Student: The target is a DUF3806 domain-containing protein from Pseudomonadota: MAEINVISEEIQKELEGLAEKGLVLLSLSEHTSPPEIVAAITELTRDYRANQRVMDDDVIYALGALLGWQYVKGLNWHWGSVVWDFDEANGAIGVLNHDNSLFNNPIGWMDNIMASEGGVPFMLSYNMIAAGQAPVFEANSASGLY

The starting design is a 77-residue minibinder: SKAEARKAWLNKMKKYAEELAEKLDSDAESEAKAKVKRIEKALETSSDEKKFDLLEDALMDYEEDIQKILKEEKEEN

Predicted structure:
């Protein structure tokens, strides 16, 4: 069972600041379309992996927050705080679709992708949802693939 | 469960690949669809976890190629 709450104004401002840093890292303006921003995040992450670069926490947070904001701006998702199984230690901040059936923790996702050997799925996942190709789950389940 | 979510997502990935192929002209569409099917066939003997990762990787490459083609067509017009 997922408990879903609105994030504080303080956290909102922190996420906005991180997203601005993400745009600077990519040399993109805030007017760049959400799909283009997600593609750029994907490409930069692949470049880090291909060149065996270590991604500092600052970069992970910036790119992860920026990725999450593209769900908000481009897909009409919203930020939220989720606690699973009534256990406050089992929780995360991320983005949720309109009925809270889908959840994504973009900072944690970026961190996990950089620690893994698989592909970098940000663009694929985002574009699939934009195309209406997301699985159907129960409202307020906060279901995540990643 | 995570396994159920991944299976549901895998089914959507196949459908998404078909929709992307439909945006191409007939020659590019046929090659793109054949590439996806050959990859899926080669992955049928993999574990469910490995199959998901390999198909996802193949679809990432496929999507990147398609989006570049679509962007070039838009810029020509």
């Amino acid at each position: 069972m997922a408990e879903i709450n609105v994030i504080s104004e303080e956290i909102q401002k922190e996420l906005e600041g991180l997203a601005e840093k993400g745009l600077v890292l990519l040399s993109l303006s805030e007017h760049t379309s959400p799909p283009e921003i997600v593609a750029a995040i994907t490409e930069l992450t692949r470049d880090y992996r291909a060149n065996q670069r270590v991604m500092d926490d600052d970069v992970i947070y910036a790119l992860g927050a920026l990725l999450g904001w593209q769900y908000v701006k481009g897909l009409n998702w919203h930020w939220g705080s989720v606690v699973w199984d009534f256990d406050e230690a089992n929780g995360a901040i991320g983005v949720l679709n309109h009925d809270n059936s889908l959840f994504n923790n973009p900072i944690g996702w970026m961190d996990n992708i950089m620690a893994s050997e698989g592909g970098v799925p940000f663009m694929l996942s985002y574009n699939m949802i934009a195309a209406g190709q997301a699985p159907v789950f129960e409202a307020n389940s906060a279901s995540g693939l990643y | 469960s995570k396994a159920e979510a991944r299976k549901a997502w895998l089914n959507k990935m196949k459908k998404y690949a078909e929709e992307l192929a439909e945006k191409l002209d007939s020659d590019a569409e046929s090659e793109a669809k054949a590439k996806v099917k050959r990859i899926e066939k080669a992955l049928e003997t993999s574990s469910d976890e490995k199959k998901f990762d390999l198909l996802e990787d193949a679809l990432m490459d496929y999507e990147e190629d398609i989006q570049k083609i679509l962007k070039e067509e838009k810029e020509e017009n």

Where do they meet?

Tutor: Binder helices 1 and 3 lie against the target stretch from Gly119 to Tyr146, with target Arg46 also in reach. The structures, and every verdict on how a mutation affects binding, are computed rather than measured.

Student: What does Lys12→Gly + Met60→Ile do to the binder?

Tutor: It is expected to enhance affinity greatly, and becomes the running best. In helix 1, Gly12 gives up lysine's packing on target Gln133, Ala134 and Pro135. In helix 3, Ile60 keeps methionine's partners, target Gly119, Val120, Pro121 and Leu124. Binder Trp9 and Met13 gain contacts, so shorter side chains may allow a closer fit, though neither mutation is isolated.

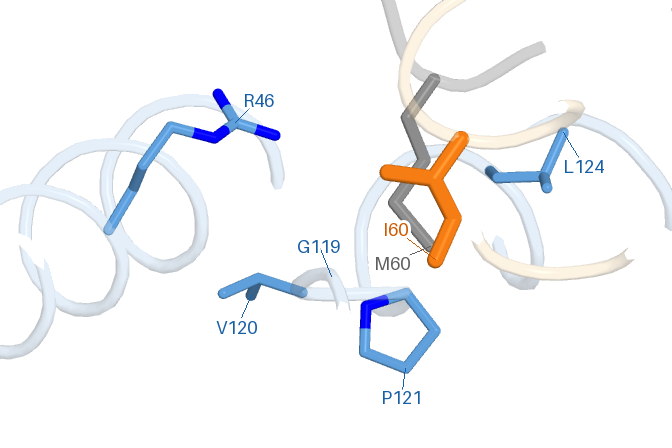
Met60→Ile, old side chain gray and new orange, with target Arg46, Gly119, Val120, Pro121 and Leu124 in blue. Only one of the repeated predictions is pictured each time, with dashes for its possible hydrogen bonds; the text follows the consensus of the predictions, so the two can differ.

Student: And Glu19→Gln + Asp25→Glu + Glu56→His on top of that?

Tutor: That is a better predicted binder, so all three carry forward. Where the glutamates only grazed the target, Gln19 hydrogen-bonds to its Gln133 and His56 to its Tyr146, each also packing against its partner. These probably matter more than loop residue 25, which makes no lasting contact.

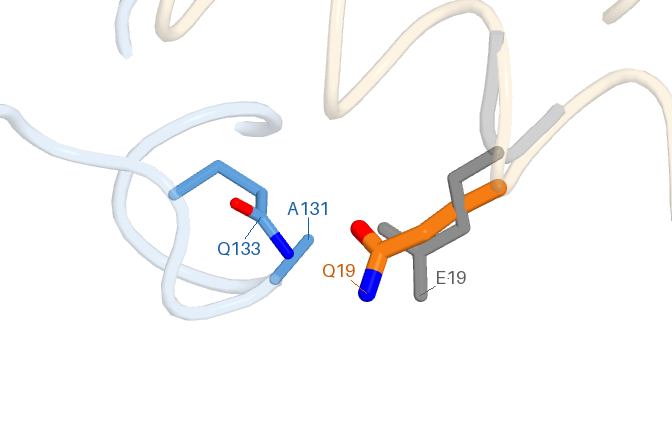
Glu19→Gln beside target Ala131 and Gln133.

Student: What about Met13→Ala + Glu49→Ala + Leu59→Met?

Tutor: Predicted affinity falls, and the running best stays. Met13 rested against target Leu124, Met128 and Tyr146, whereas alanine just brushes the first two. Position 49 is off the interface, and 59 skims target Leu124 either way. Lost packing is one possible cause, but any of the three could be responsible.

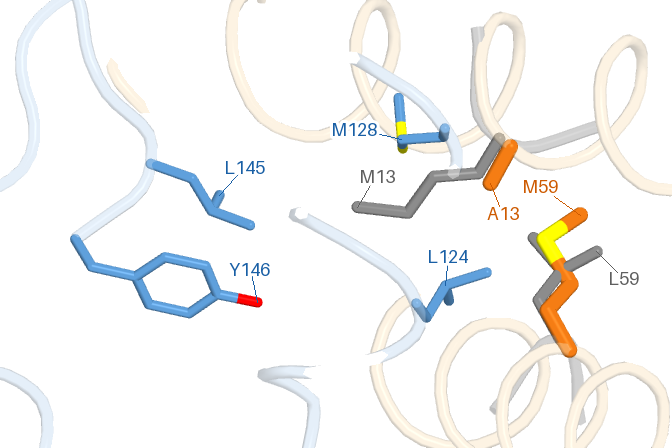
Met13→Ala + Leu59→Met with target Leu124, Met128, Leu145 and Tyr146.

Student: How does His56→Ile + Glu63→Val fare?

Tutor: It is a far poorer predicted binder. Glu63, in helix 3, hydrogen-bonded to target Asn127 and the Leu124 backbone, and His56 to target Tyr146. Hydrocarbon side chains cannot make those bonds, which likely explains the drop.

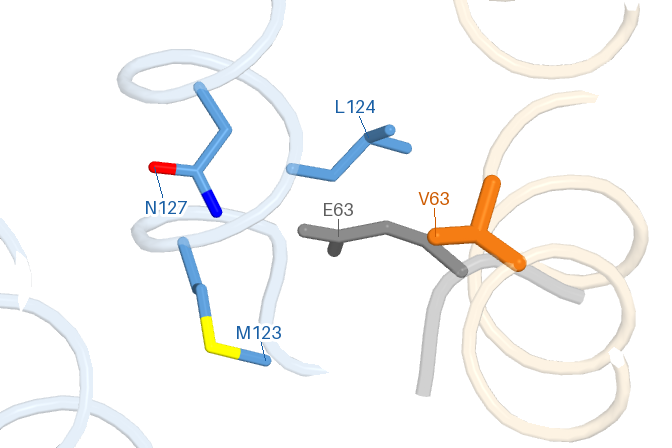
Glu63→Val near target Met123, Leu124 and Asn127.

Student: And Tyr16→Gln + Gln19→Glu?

Tutor: This pair is expected to reduce affinity sharply. Tyr16, in helix 1, spanned target Leu124, Asn127, Met128, Ala131 and Gln133. Glutamine bonds to Gln133 but leaves Leu124 and Ala131, while Glu19 loses its position's hydrogen bond. A slim amide seems a poor substitute for a broad ring.

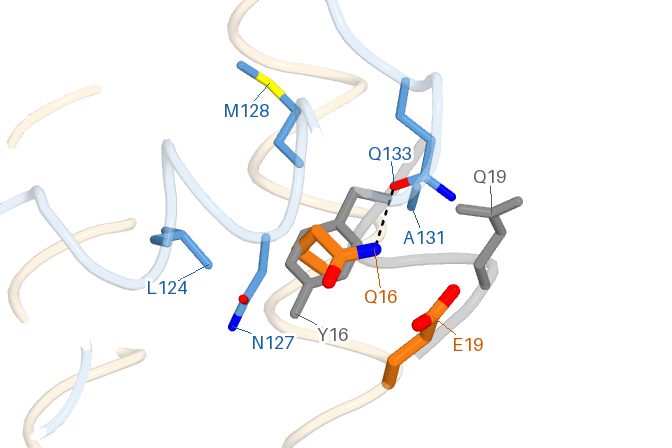
Tyr16→Gln + Gln19→Glu with target Leu124, Asn127, Met128, Ala131 and Gln133.

Student: What comes of Lys15→Met + Tyr16→Phe + His56→Asn?

Tutor: A far poorer predicted binder, with no reliable placement on the target. Lys15 and Tyr16 both touched target Gln133, and His56 bonded to target Tyr146. Keeping a ring at 16 is not enough here, but there are no new contacts to show why.

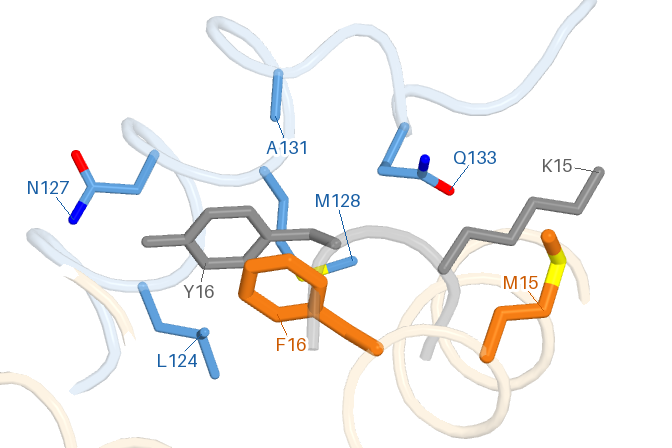
Tyr16→Phe + Lys15→Met near target Leu124, Met128 and Gln133.

Student: Does Phe52→Tyr + Glu63→Ala change much?

Tutor: Expected affinity drops steeply, and the docking becomes uncertain. Alanine cannot supply Glu63's hydrogen bonds, and tyrosine adds a polar hydroxyl to a ring that lay against greasy target Leu145. Either could hurt.

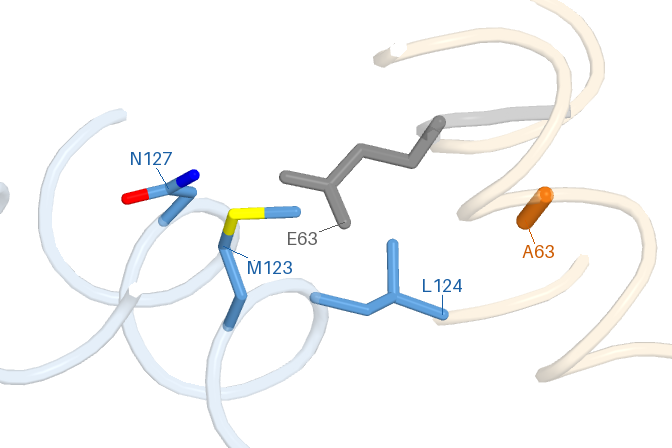
Glu63→Ala beside target Met123, Leu124 and Asn127.

Student: What about Gly12→Lys + Ile60→Met?

Tutor: Restoring these starting residues gives a far poorer predicted binder, without a convincing bound arrangement. That supports the first round: longer side chains may crowd the target near Gln133 or Pro121, though the two again change together.

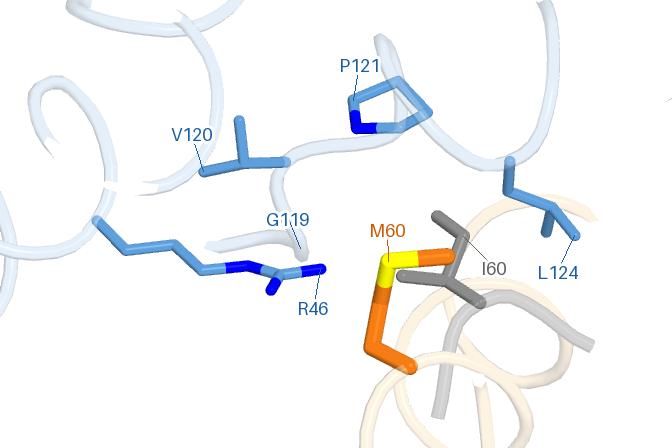
Ile60→Met with target Arg46, Gly119, Val120, Pro121 and Leu124.

Student: And Glu63→Asn + Glu64→Arg?

Tutor: They are expected to reduce affinity greatly. The shorter Asn63 still touches target Leu124 but loses the hydrogen bonds. Glu64 formed a salt bridge with target Arg46; arginine pairs with target Glu43 instead, while bringing positive charge close to Arg46. The new bridge apparently cannot offset these costs.

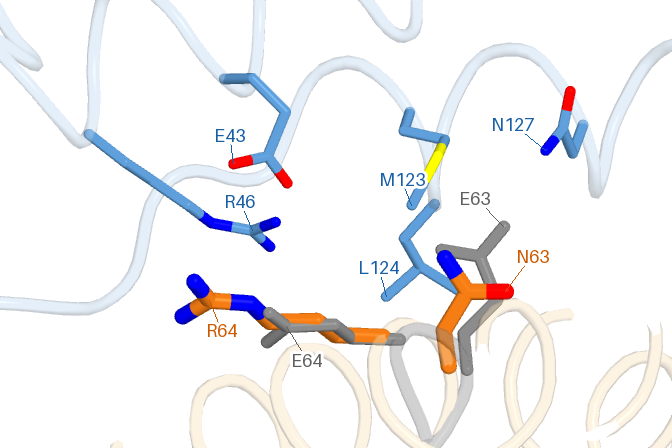
Glu63→Asn + Glu64→Arg with target Glu43, Arg46, Met123, Leu124 and Asn127.

Student: How about Tyr16→Thr + Phe52→Ala + Glu63→Asn?

Tutor: Predicted binding is much weaker, and no trustworthy complex emerges. The rings that covered target Met128 and Leu145 are gone, along with the carboxylate that engaged target Asn127, so the blame cannot be divided.

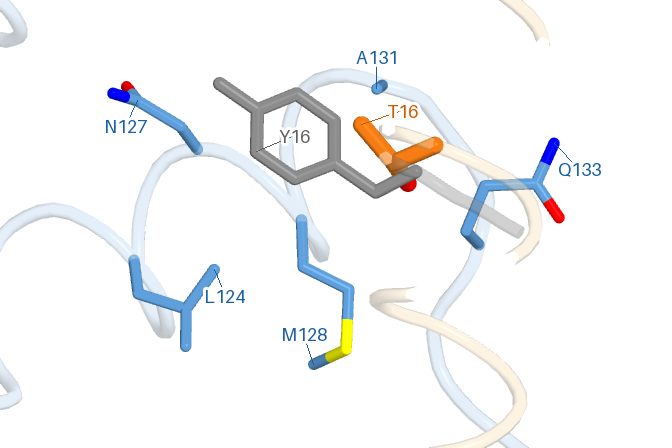
Tyr16→Thr, overlaid on the earlier design's pose, near target Leu124, Met128 and Gln133.

Student: What does Gln19→Lys + Glu64→Gln do?

Tutor: Expected affinity is essentially unchanged, and the running best stands. Lys19 still leans on target Gln133 and Gln64 on target Arg46, but the hydrogen bond and salt bridge vanish. Both look dispensable, hinting that the Asn63 and Arg64 variant suffered from something besides its missing Arg46 bridge.

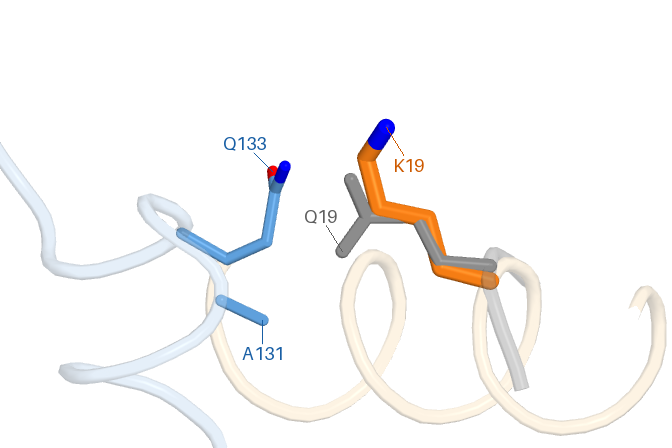
Gln19→Lys beside target Ala131 and Gln133.

Student: And Tyr16→Phe + Gln19→Leu?

Tutor: This is a far poorer predicted binder that cannot be placed with confidence. Both mutations remove polar groups near target Gln133. Since position 19 could spare its hydrogen bond, Tyr16's hydroxyl may matter, although leucine could itself be unwelcome.

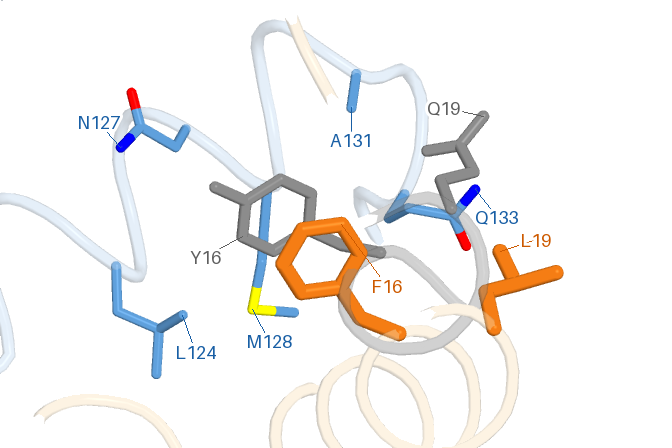
Tyr16→Phe + Gln19→Leu with target Leu124, Asn127, Met128, Ala131 and Gln133.

Student: What happens with Tyr16→Gln + Gln67→Leu?

Tutor: Modelled affinity falls a long way, and the binder's position is unresolved. Binder Gln67 only skirted target Met123 and Asn127, so losing Tyr16's broad packing is the likelier cause.

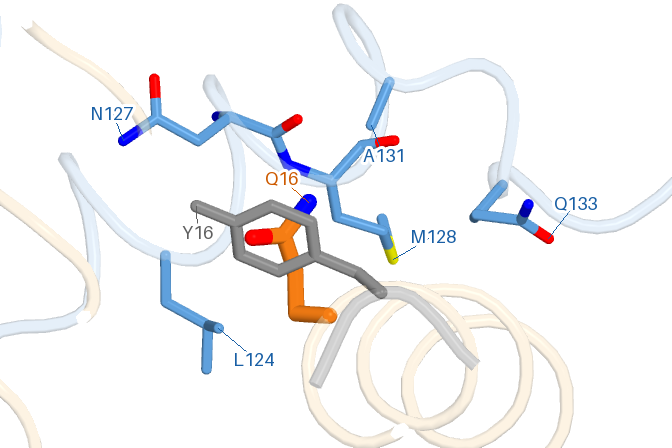
Tyr16→Gln, overlaid on the earlier design's pose, near target Leu124, Met128 and Gln133.

Student: And Ala8→Ile + Leu59→Phe?

Tutor: Predicted binding stays about level, and neither is kept. Ile8 sits more fully on target Pro135 and Phe137, while Phe59, like leucine, hardly reaches target Leu124. Binder Trp9 loses target Leu102 and Gly144, perhaps cancelling the added packing.

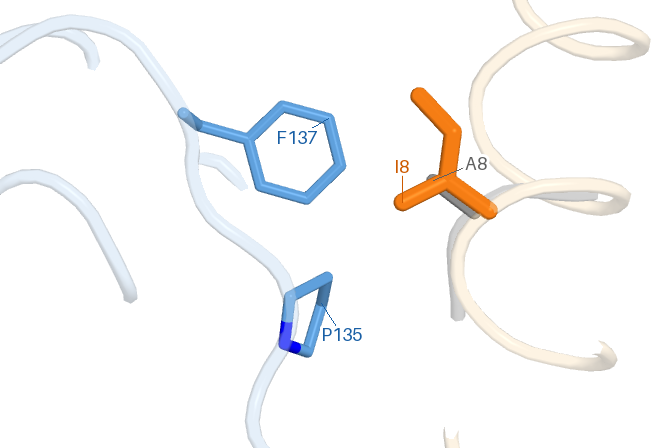
Ala8→Ile beside target Pro135 and Phe137.

Student: How does Met13→Ala + Glu44→Asn turn out?

Tutor: It is expected to enhance affinity, and becomes the running best. Ala13 retains only target Met128, and Asn44, in helix 2, is off the interface. Binder Trp9 gains target Ile129 and Ala134, but His56 loses its hydrogen bond and Phe52 its packing, so the contacts offer no clear explanation. Ala13 also appeared in a poorer variant, so its companions apparently matter.

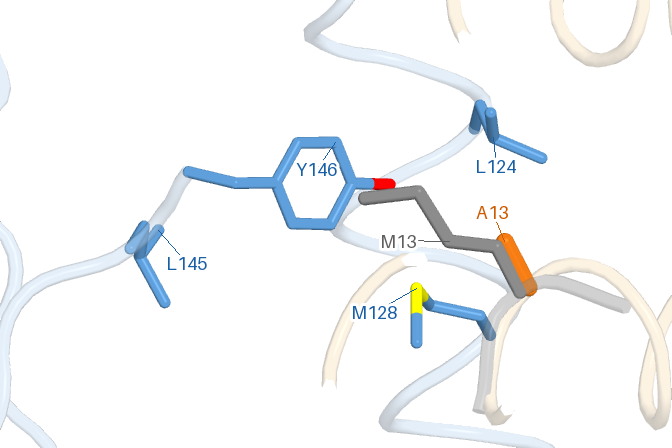
Met13→Ala with target Leu124, Met128, Leu145 and Tyr146.

Student: What about Glu18→Tyr + Glu31→Thr?

Tutor: That makes a poorer predicted binder. Neither position, in helices 1 and 2 respectively, touches the target consistently before or after, and the contacts do not account for the loss.

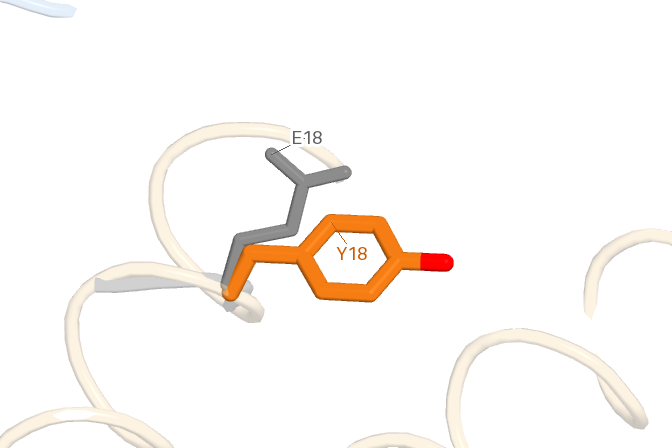
Glu18→Tyr, with no target residue close enough to draw.

Student: And Ala5→Lys + Gln19→Glu + Ile69→Leu?

Tutor: Together they are expected to reduce affinity greatly. Lys5 keeps target Phe137 and bonds to target Ser143, Glu19 still bonds to target Gln133, and position 69 stays out of contact. However, binder Ala8 loses target Pro135, and Trp9 loses target Leu102 and Ala134, suggesting that helix 1 sits less well.

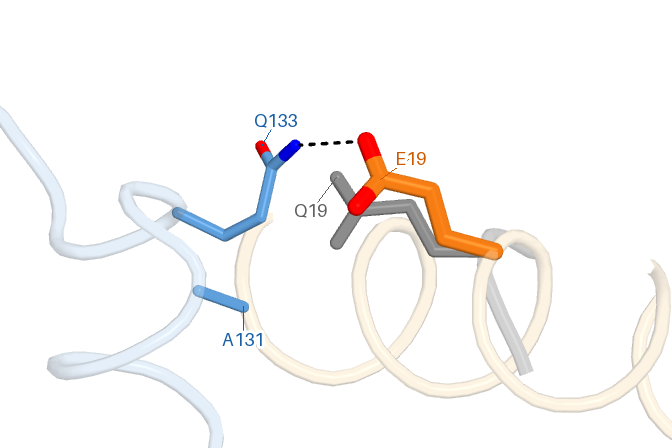
Gln19→Glu beside target Ala131 and Gln133.

Student: What does Ala5→Lys + Leu43→Val give?

Tutor: A far poorer predicted binder. Lys5 touches target Phe137 and Ser143, but Trp9 loses target Ala134 and Ala13 loses target Met128. Lysine, shared with the previous round, is the natural suspect, though valine at binder position 43, away from the target, could unsettle helix 2.

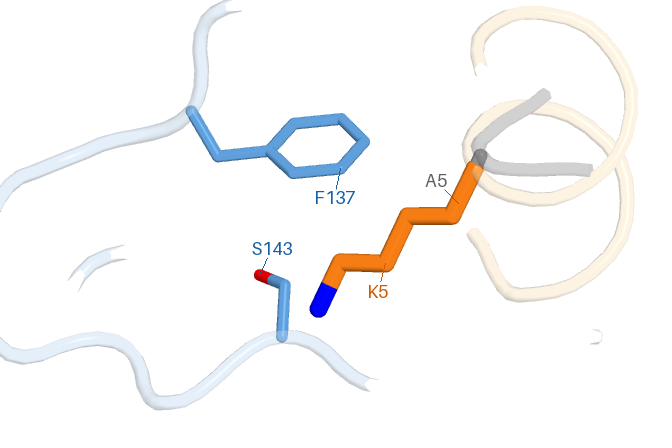
Ala5→Lys beside target Phe137 and Ser143.

Student: Which design is best overall?

Tutor: The one carrying Lys12→Gly + Met13→Ala + Glu19→Gln + Asp25→Glu + Glu44→Asn + Glu56→His + Met60→Ile. It is a far better predicted binder than the start, with a confidently modelled interface: SKAEARKAWLNGAKKYAEQLAEKLESDAESEAKAKVKRIEKALNTSSDEKKFDLLHDALIDYEEDIQKILKEEKEEN

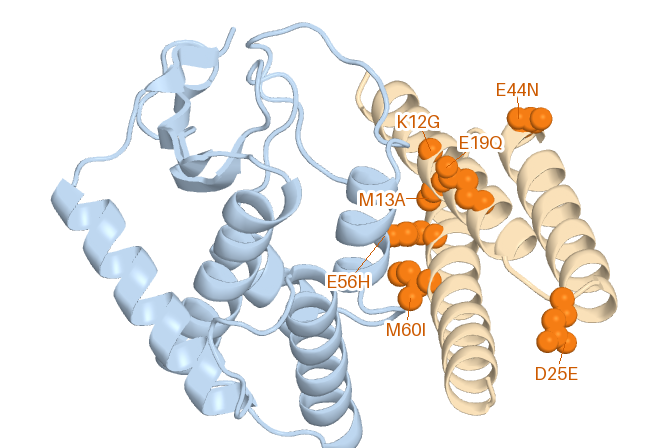
The final complex, target pale blue and binder pale orange, with side chains that differ from the start as orange spheres.

Student: So what does this target want from a binder?

Tutor: On helix 1, the predictions favor large aromatics among small residues. Trp9, never mutated, covers a hydrophobic target patch including Met128, Ile129, Pro135 and Phe137, and bonds to the Gly144 backbone. Tyr16 reaches from target Leu124 to Gln133. Around them sit Ala5, Gly12 and Ala13, while position 19 accepts glutamine or lysine.

On helix 3, they favor His56 against target Tyr146, compact, hydrophobic Ile60 by target Pro121, and Glu63 bonding to target Asn127 and the Leu124 backbone. Asp57, also unchanged throughout, bonds to the target's Gly119 backbone, whereas Glu64's salt bridge looks optional.

They argue against replacing Tyr16 or Glu63, restoring Lys12 with Met60, putting lysine at 5, or setting a positive charge beside target Arg46. Because the mutations always come in groups, each single-position preference remains an inference.